# Substitutions in a minibinder against a WYL domain-containing protein

The surface this binder covers is a short helix, the loop after it and the start of a strand, on a WYL domain-containing protein from Oscillospiraceae. The 77-residue minibinder meets it mainly with its first two helices. All structures and binding effects described here are computed, and none has been measured.

Target sequence: MKKYLLKVRYALSGLRVYEVETDNIYRIIGKIICTSMEHIVRIDFSQFTLERLQYWIDEGFKINKYKEPVLSEDESEDVE

Starting binder: SEEMVRDLIEGLAAGFRKELRAGKYSAEEIARRVDRKLRDFRDQLVEEGRLDAAAAILTPEFKRRLREAFDRVAREQ

This is the structural model for those sequences.
């Protein structure tokens, strides 16, 4: 598992910054591309560092956590 | 690279899993929607100078592999 800062620029909502922990960043990119309801203009990622995180916080962005669903546990185990 | 292509296809198929299993859209309709979104991503890769990665996206081989992945997900339970 590696940690990334993923930046998704949406056509209407603007730039969103995500903290992502995954073994496969391109799988996450594929899922975002296909599940987004809004047109995506650009997707960038970099390895997570505290310096990079602080840069975006200083720029006024909230850092969103992106959790990849666990296919067997999250989807098969409903609340209740 | 091949790893990027494989992983991107996996993510795309996973992202459409519910639609594919429900039969809400044909695989062809989903492929057309993905084609438009992937063109923007390919254009970004070209702009960044990542020409090898860009050349691997939306090729006939890529589209065939994507369609196979969609069909596989649609047949799974």
């Amino acid at each position: 598992m590696k940690k990334y800062l993923l930046k998704v620029r949406y056509a209407l909502s603007g730039l969103r910054v995500y903290e992502v922990e995954t073994d496969n960043i391109y799988r996450i990119i594929g899922k975002i591309i296909c599940t987004s309801m809004e047109h995506i203009v650009r997707i960038d990622f970099s390895q997570f560092t505290l310096e990079r995180l602080q840069y975006w916080i200083d720029e006024g962005f909230k850092i969103n956590k992106y959790k990849e669903p666990v296919l067997s546990e999250d989807e098969s185990e409903d609340v209740e | 690279s091949e790893e990027m292509v494989r992983d991107l296809i996996e993510g795309l198929a996973a992202g459409f899993r519910k639609e594919l299993r429900a039969g809400k859209y044909s695989a062809e309709e989903i492929a057309r929607r993905v084609d438009r979104k992937l063109r923007d991503f390919r254009d970004q890769l070209v702009e960044e100078g990542r020409l090898d990665a860009a050349a691997a996206i939306l090729t006939p081989e890529f589209k065939r592999r994507l369609r196979e992945a969609f069909d596989r997900v649609a047949r799974e339970q």

Each round alters the working design, the best so far, and is compared with it.

## Round 1: G15W

Q: What happens when tryptophan replaces Gly15 in the binder's first helix?

A: G15W is predicted to weaken binding greatly. Gly15 just grazes the target's Lys31, Cys34 and Thr35, and with tryptophan the binder cannot be placed reliably. The indole ring probably has no room.

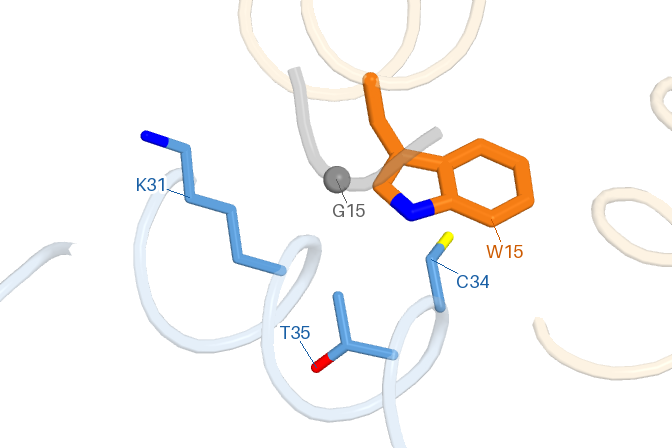
G15W beside target Lys31, Cys34 and Thr35, with the old side chain gray, the new one orange and target residues blue. The close-ups each come from a single predicted structure, whose polar contacts are dashed; only those that persist from model to model count as bonds in the text.

## Round 2: D7L and K18N

Q: How do D7L and K18N, both in the first helix, fare?

A: Together they are predicted to weaken binding. Binder Asp7 hydrogen-bonds to target Asn24 and rests against it and Tyr26, while binder Lys18 has no lasting contact. Leucine cannot make that bond, but the variant's position is uncertain and neither substitution can be singled out.

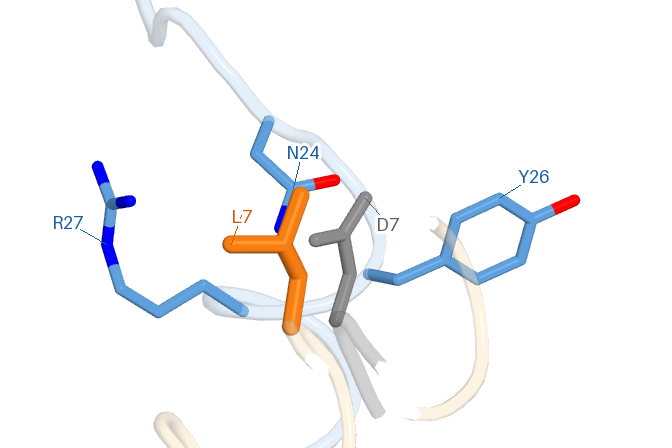
D7L near target Asn24, Tyr26 and Arg27.

## Round 3: A27S

Q: What does A27S do in the binder's second helix?

A: Predicted binding stays about the same. Neither alanine nor serine holds a contact with the target, so the added hydroxyl has no partner there. The starting binder remains the working design.

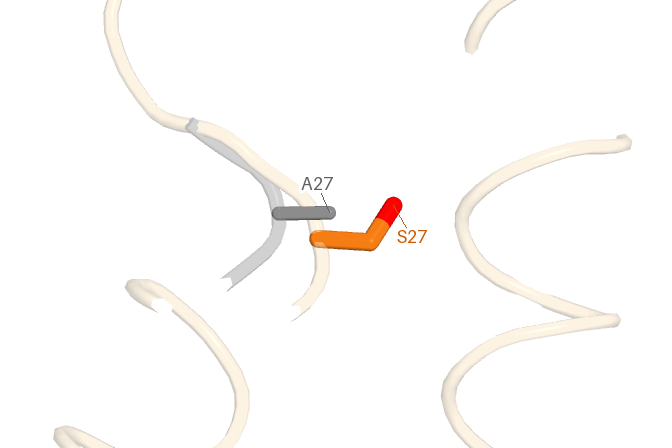
A27S, with no target residue near enough to draw.

## Round 4: Y25L

Q: What follows from Y25L, in the loop between those helices?

A: Little change in binding is predicted. Neither side chain steadily touches the target. Elsewhere, binder Glu48 gains packing against target Arg42 while binder Leu12 loses target Ile33. Tyr25 stays.

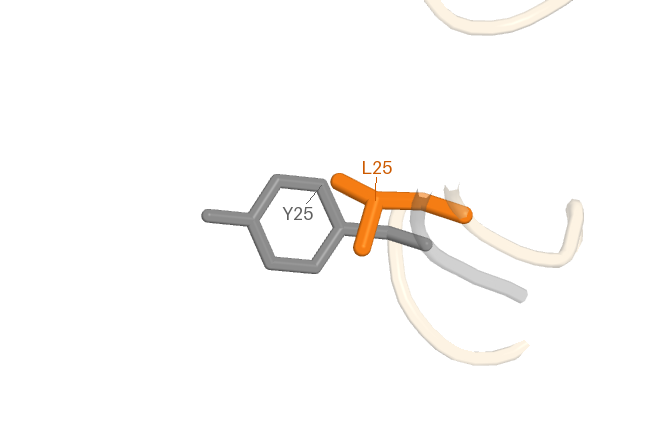
Y25L, with no target residue within drawing range.

## Round 5: E10Q

Q: What is the effect of neutralizing a first-helix charge with E10Q?

A: The substitution leaves predicted binding essentially level and is not kept. Binder Glu10 forms a salt bridge with target Arg27. Glutamine gives that up but still lies against Arg27 and hydrogen-bonds to target Asn24, which may compensate.

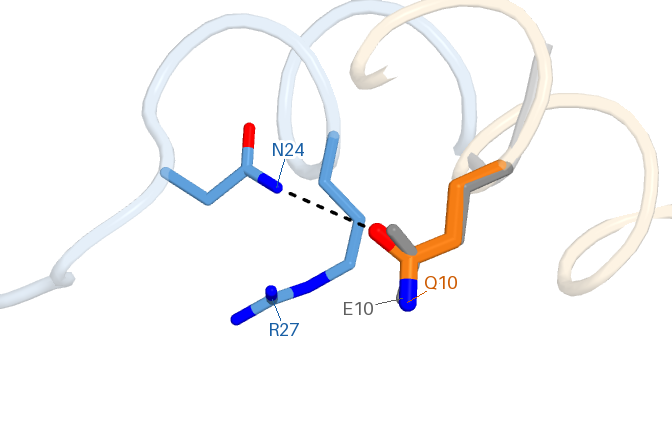
E10Q beside target Asn24 and Arg27.

## Round 6: G11A

Q: What does one added methyl group, G11A, do in the first helix?

A: It is predicted to weaken binding sharply. Binder Gly11 skims the target helix at Arg27, Gly30, Lys31 and Cys34, and the alanine variant finds no dependable placement. The helices apparently approach too closely here for even a methyl.

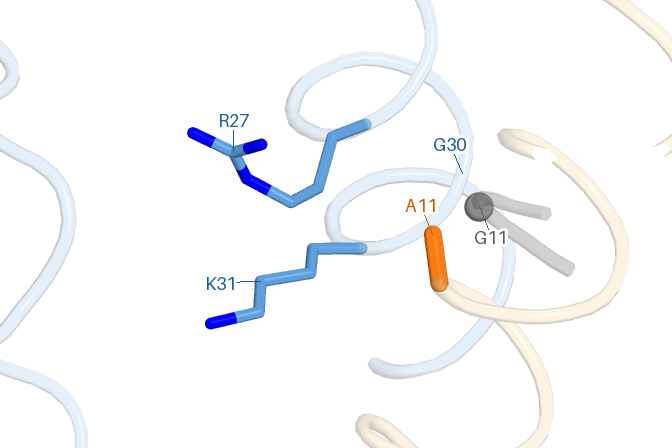
G11A facing target Arg27, Gly30 and Lys31.

## Round 7: G11L and K37E

Q: How does the binder respond to G11L plus the second-helix substitution K37E?

A: The pair is predicted to weaken binding severely, leaving the binder's position unresolved. Binder Lys37 leans on target Ile33 and hydrogen-bonds to the backbone of Ile33 and Ser36, where glutamate cannot donate a hydrogen bond. Since alanine at binder position 11 already fares badly, leucine could explain the loss alone.

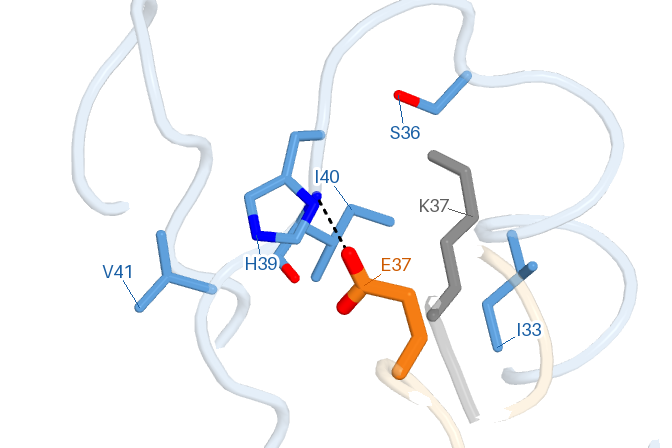
K37E near target Ile33, Ser36, His39, Ile40 and Val41.

## Round 8: A14V and D40Y

Q: What comes of A14V in the first helix with D40Y in the second?

A: Binding is predicted to hold steady, and neither is adopted. Binder Val14 touches target Lys31 just as alanine does. Binder Tyr40 keeps aspartate's packing against target His39 without its hydrogen bond, suggesting that bond is replaceable.

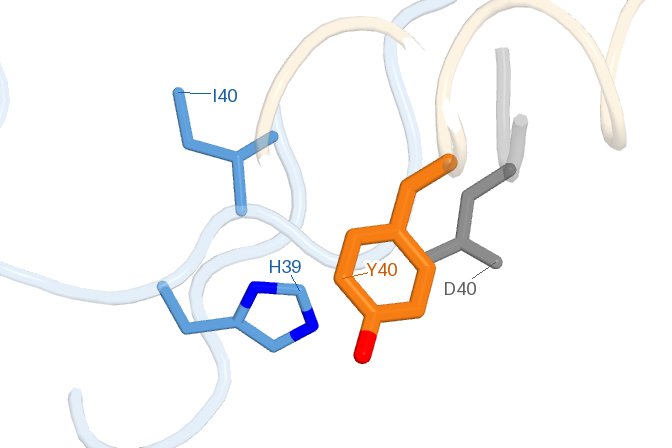
D40Y beside target His39 and Ile40.

## Round 9: R17S and E19L

Q: What do R17S and E19L do toward the end of the first helix?

A: They are predicted to strengthen binding greatly, and both enter the working design. Binder Arg17 and Glu19 have no stable target contacts, nor does the new Ser17, but Leu19 settles against target Cys34 and Thr35.

The surrounding fit shifts too. Binder Leu12 gains target Cys34 as binder Phe16 loses it, binder Tyr25 reaches target Met37, and binder Gly11 forms a backbone-to-backbone hydrogen bond with target Lys31. Leucine plausibly covers nonpolar surface that a charged glutamate suits poorly, though neither substitution is tested alone.

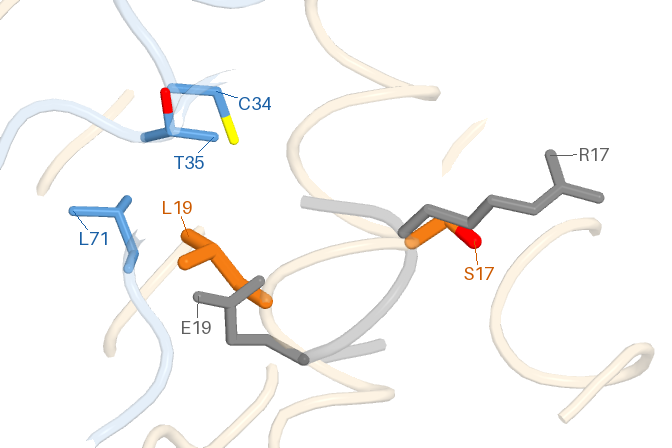
E19L and R17S with target Cys34, Thr35 and Leu71, the old binder laid onto the new pose.

## Round 10: R36S

Q: How does R36S in the second helix compare?

A: No clear change in binding is predicted, so binder Arg36 stays. Neither it nor serine engages the target. Binder Glu48 loses packing against target Arg42, at no evident cost.

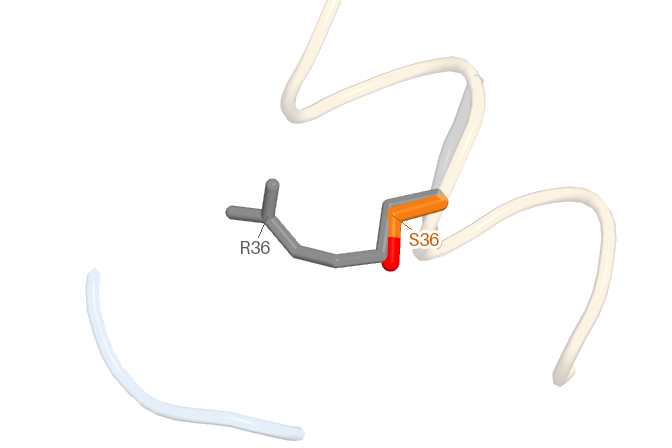
R36S, with no target residue close enough to show.

## Round 11: D7W

Q: What happens with tryptophan at binder position 7?

A: D7W is predicted to strengthen binding and joins the working design. Aspartate's hydrogen bond to target Asn24 goes, but the indole keeps contact with Asn24 and Tyr26 and extends to Arg27. A broad ring suits aromatic and arginine neighbors, and its coverage probably outweighs the lost bond. Farther away, binder Lys37 gains target Ile40, while binder Glu48 loses packing against target Arg42.

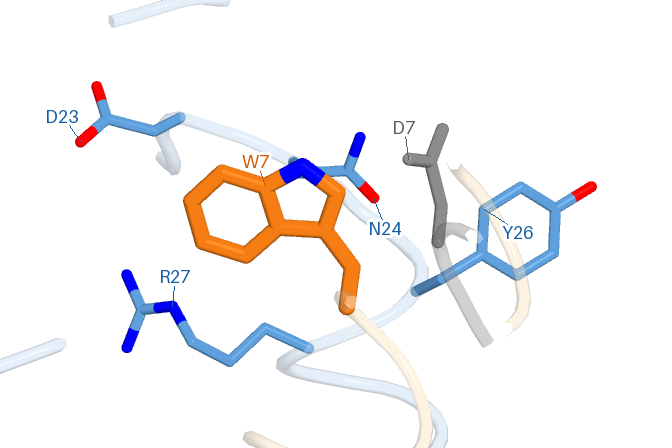
D7W among target Asp23, Asn24, Tyr26 and Arg27.

## Round 12: L12H

Q: What is the result of L12H in the first helix?

A: Histidine is predicted to weaken binding. It touches the same target residues as leucine, Gly30, Ile33 and Cys34. Binder Leu8 even gains target Tyr26, and binder Lys37 bonds to the backbone of target Ile33. The contacts alone do not explain the loss, but burying a polar ring against this nonpolar patch may be costly.

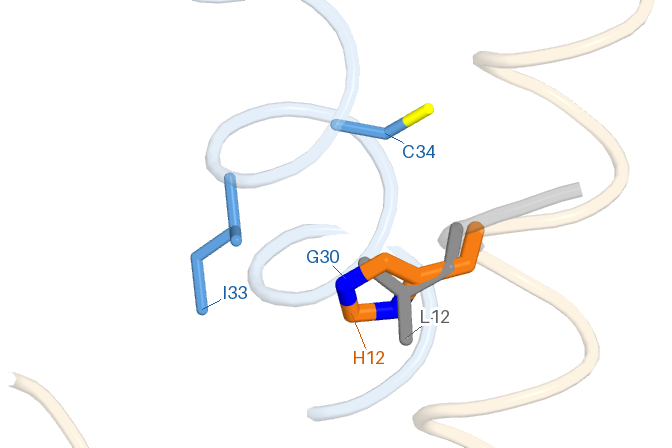
L12H against target Gly30, Ile33 and Cys34.

## Round 13: Q44F and E48Q

Q: How do Q44F and E48Q fare late in the second helix?

A: This combination is predicted to weaken binding. Binder Phe44 lies against target Arg42 and Ile43 but cannot make glutamine's hydrogen bond to the Ile43 backbone. Binder Gln48 turns an unfavorable like-charge approach to target Asp44 into a hydrogen bond, yet gives up the Arg42 salt bridge. Binder Lys37 also loses packing with target Ser36 and Ile40. Either lost polar bond could contribute.

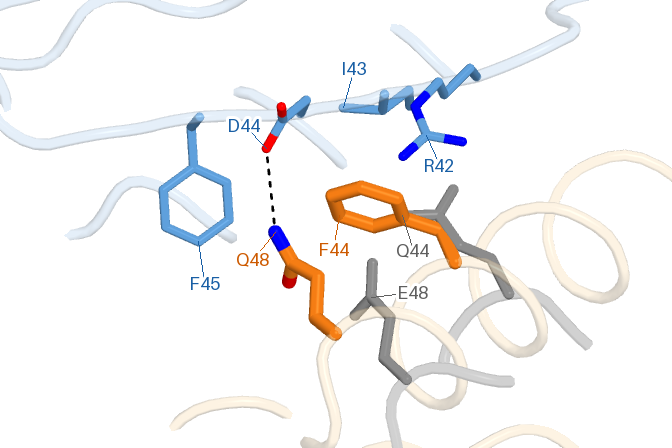
Q44F and E48Q near target Arg42, Ile43, Asp44 and Phe45.

## Round 14: F41I and Q44S

Q: What about the smaller side chains of F41I and Q44S, in the same helix?

A: They are predicted to weaken binding substantially. Binder Phe41 spans target Ile29 and Ile33, whereas isoleucine reaches only Ile33. Binder Ser44 merely brushes target Val41 and Arg42, and the bond to the Ile43 backbone disappears. Binder Leu19 and Lys37 lose some packing too. Both replacements seem too short, though their shares cannot be separated.

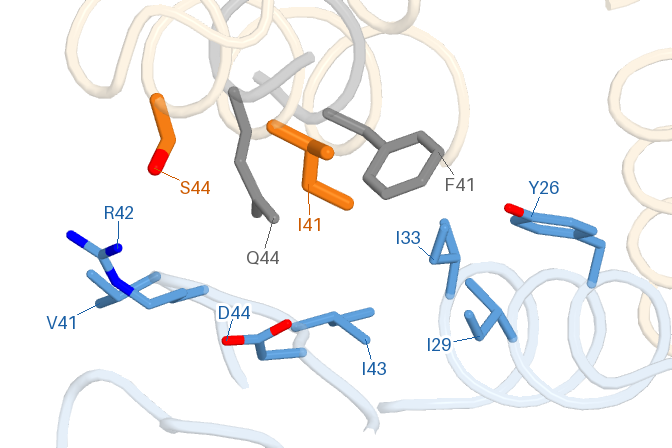
F41I and Q44S with target Tyr26, Ile29, Ile33, Val41, Arg42, Ile43 and Asp44.

## Round 15: G11N and L12I

Q: What follows from the neighboring substitutions G11N and L12I?

A: The pair is predicted to weaken binding drastically. In the working design, binder Gly11 bonds backbone to backbone with target Lys31, and binder Leu12 covers target Gly30, Ile33 and Cys34. The variant has no trustworthy arrangement on the target. Crowding by asparagine would fit the earlier Gly11 results, leaving isoleucine's own effect unknown.

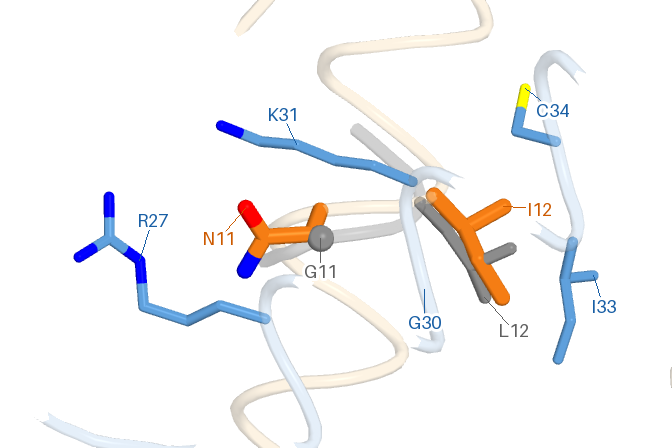
L12I and G11N facing target Arg27, Gly30, Lys31, Ile33 and Cys34.

## Round 16: L8I

Q: What does the isomer swap L8I do in the first helix?

A: Predicted binding barely moves, and binder Leu8 is retained. Leucine touches target Ile29, while isoleucine touches target Tyr26 instead. One hydrophobic contact seems to stand in for the other.

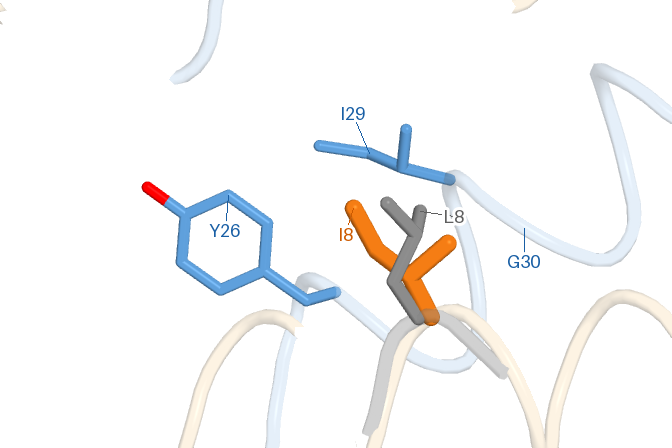
L8I near target Tyr26, Ile29 and Gly30.

## Round 17: D40M

Q: How does methionine fare at binder position 40?

A: D40M is predicted to leave binding much as it is, and is not carried forward. Aspartate's hydrogen bond to target His39 gives way to packing along target Ile40, Val41 and Ile43, while binder Phe41 trades target Ile33 for Tyr26. Gains and losses apparently balance.

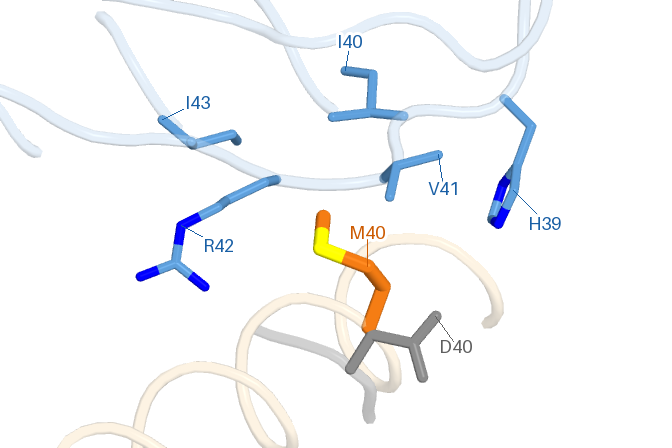
D40M alongside target His39, Ile40, Val41, Arg42 and Ile43.

## Round 18: E47R

Q: What does the charge reversal E47R do in the second helix?

A: It makes little difference to predicted binding, so binder Glu47 remains. Arginine loses the salt bridge to target Arg42 and only grazes target Val41. That bridge appears dispensable, perhaps because binder Glu48 also pairs with Arg42.

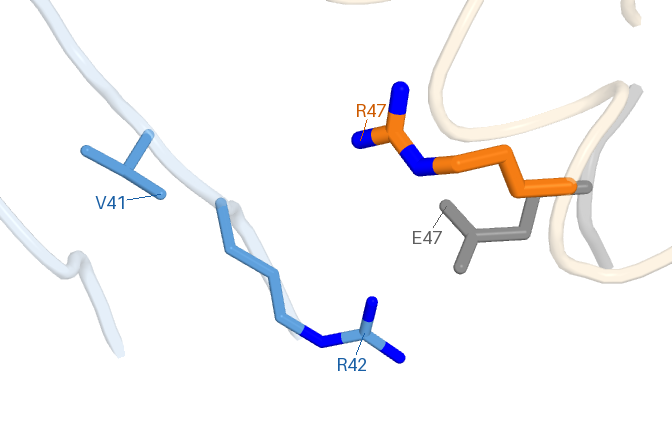
E47R near target Val41 and Arg42.

## Round 19: K18P and E47G

Q: What happens with K18P in the first helix and E47G in the second?

A: Together they are predicted to weaken binding markedly. Proline drops binder Lys18's faint contact with target Lys31 and Thr35, glycine drops the salt bridge to target Arg42, and binder Leu19 leaves target Thr35 and Met37. Since E47R loses that bridge harmlessly, helix disruption is the likelier cause. Proline may distort the turn carrying Leu19, though glycine also destabilizes helices.

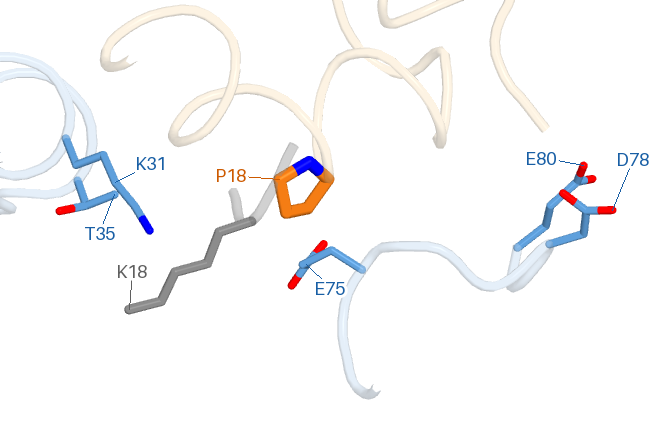
K18P with target Lys31, Thr35, Glu75, Asp78 and Glu80.

## The final design: D7W, R17S and E19L

The best design overall is the one from round 11. It is predicted to bind far more strongly than the starting binder, with a confidently modelled interface.

Final binder: SEEMVRWLIEGLAAGFSKLLRAGKYSAEEIARRVDRKLRDFRDQLVEEGRLDAAAAILTPEFKRRLREAFDRVAREQ

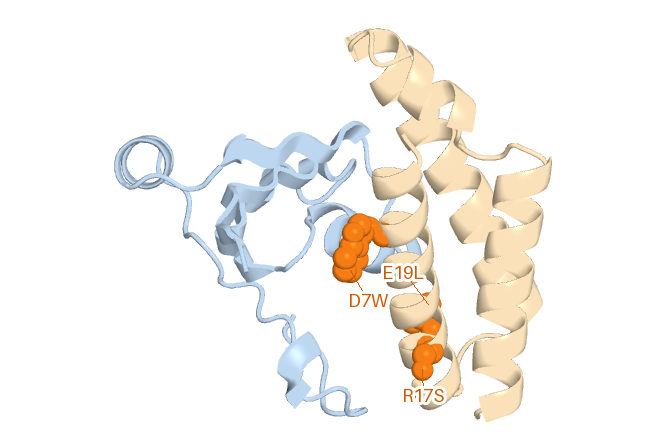
The final complex, with the target pale blue, the binder pale orange and side chains that differ from the start as orange spheres.

## What this target wants from a binder

The predictions favor close contact with the target helix, surrounded by hydrophobic packing. Binder position 11 should stay glycine, since even alanine is strongly disfavored, and position 15 should avoid tryptophan's bulk. Around them, the favored residues are tryptophan at 7 against target Asn24, Tyr26 and Arg27, and leucine rather than histidine at 12 against target Gly30, Ile33 and Cys34. Leucine at 19, tested only alongside Ser17, covers target Cys34, Thr35 and Met37.

On the second helix, the predictions favor keeping Phe41 over target Ile29 and Ile33, Gln44 bonded to the target's Ile43 backbone, and Lys37 and Glu48 with their polar partners. That evidence comes entirely from paired substitutions. Binder positions 8, 10, 14, 40 and 47 accept some alternatives without predicted gain, so a lone salt bridge or hydrogen bond need not be essential. The changes to avoid are those that crowd the meeting helices, bury polar groups against nonpolar surface, shorten the second helix's reach or put helix breakers near the interface.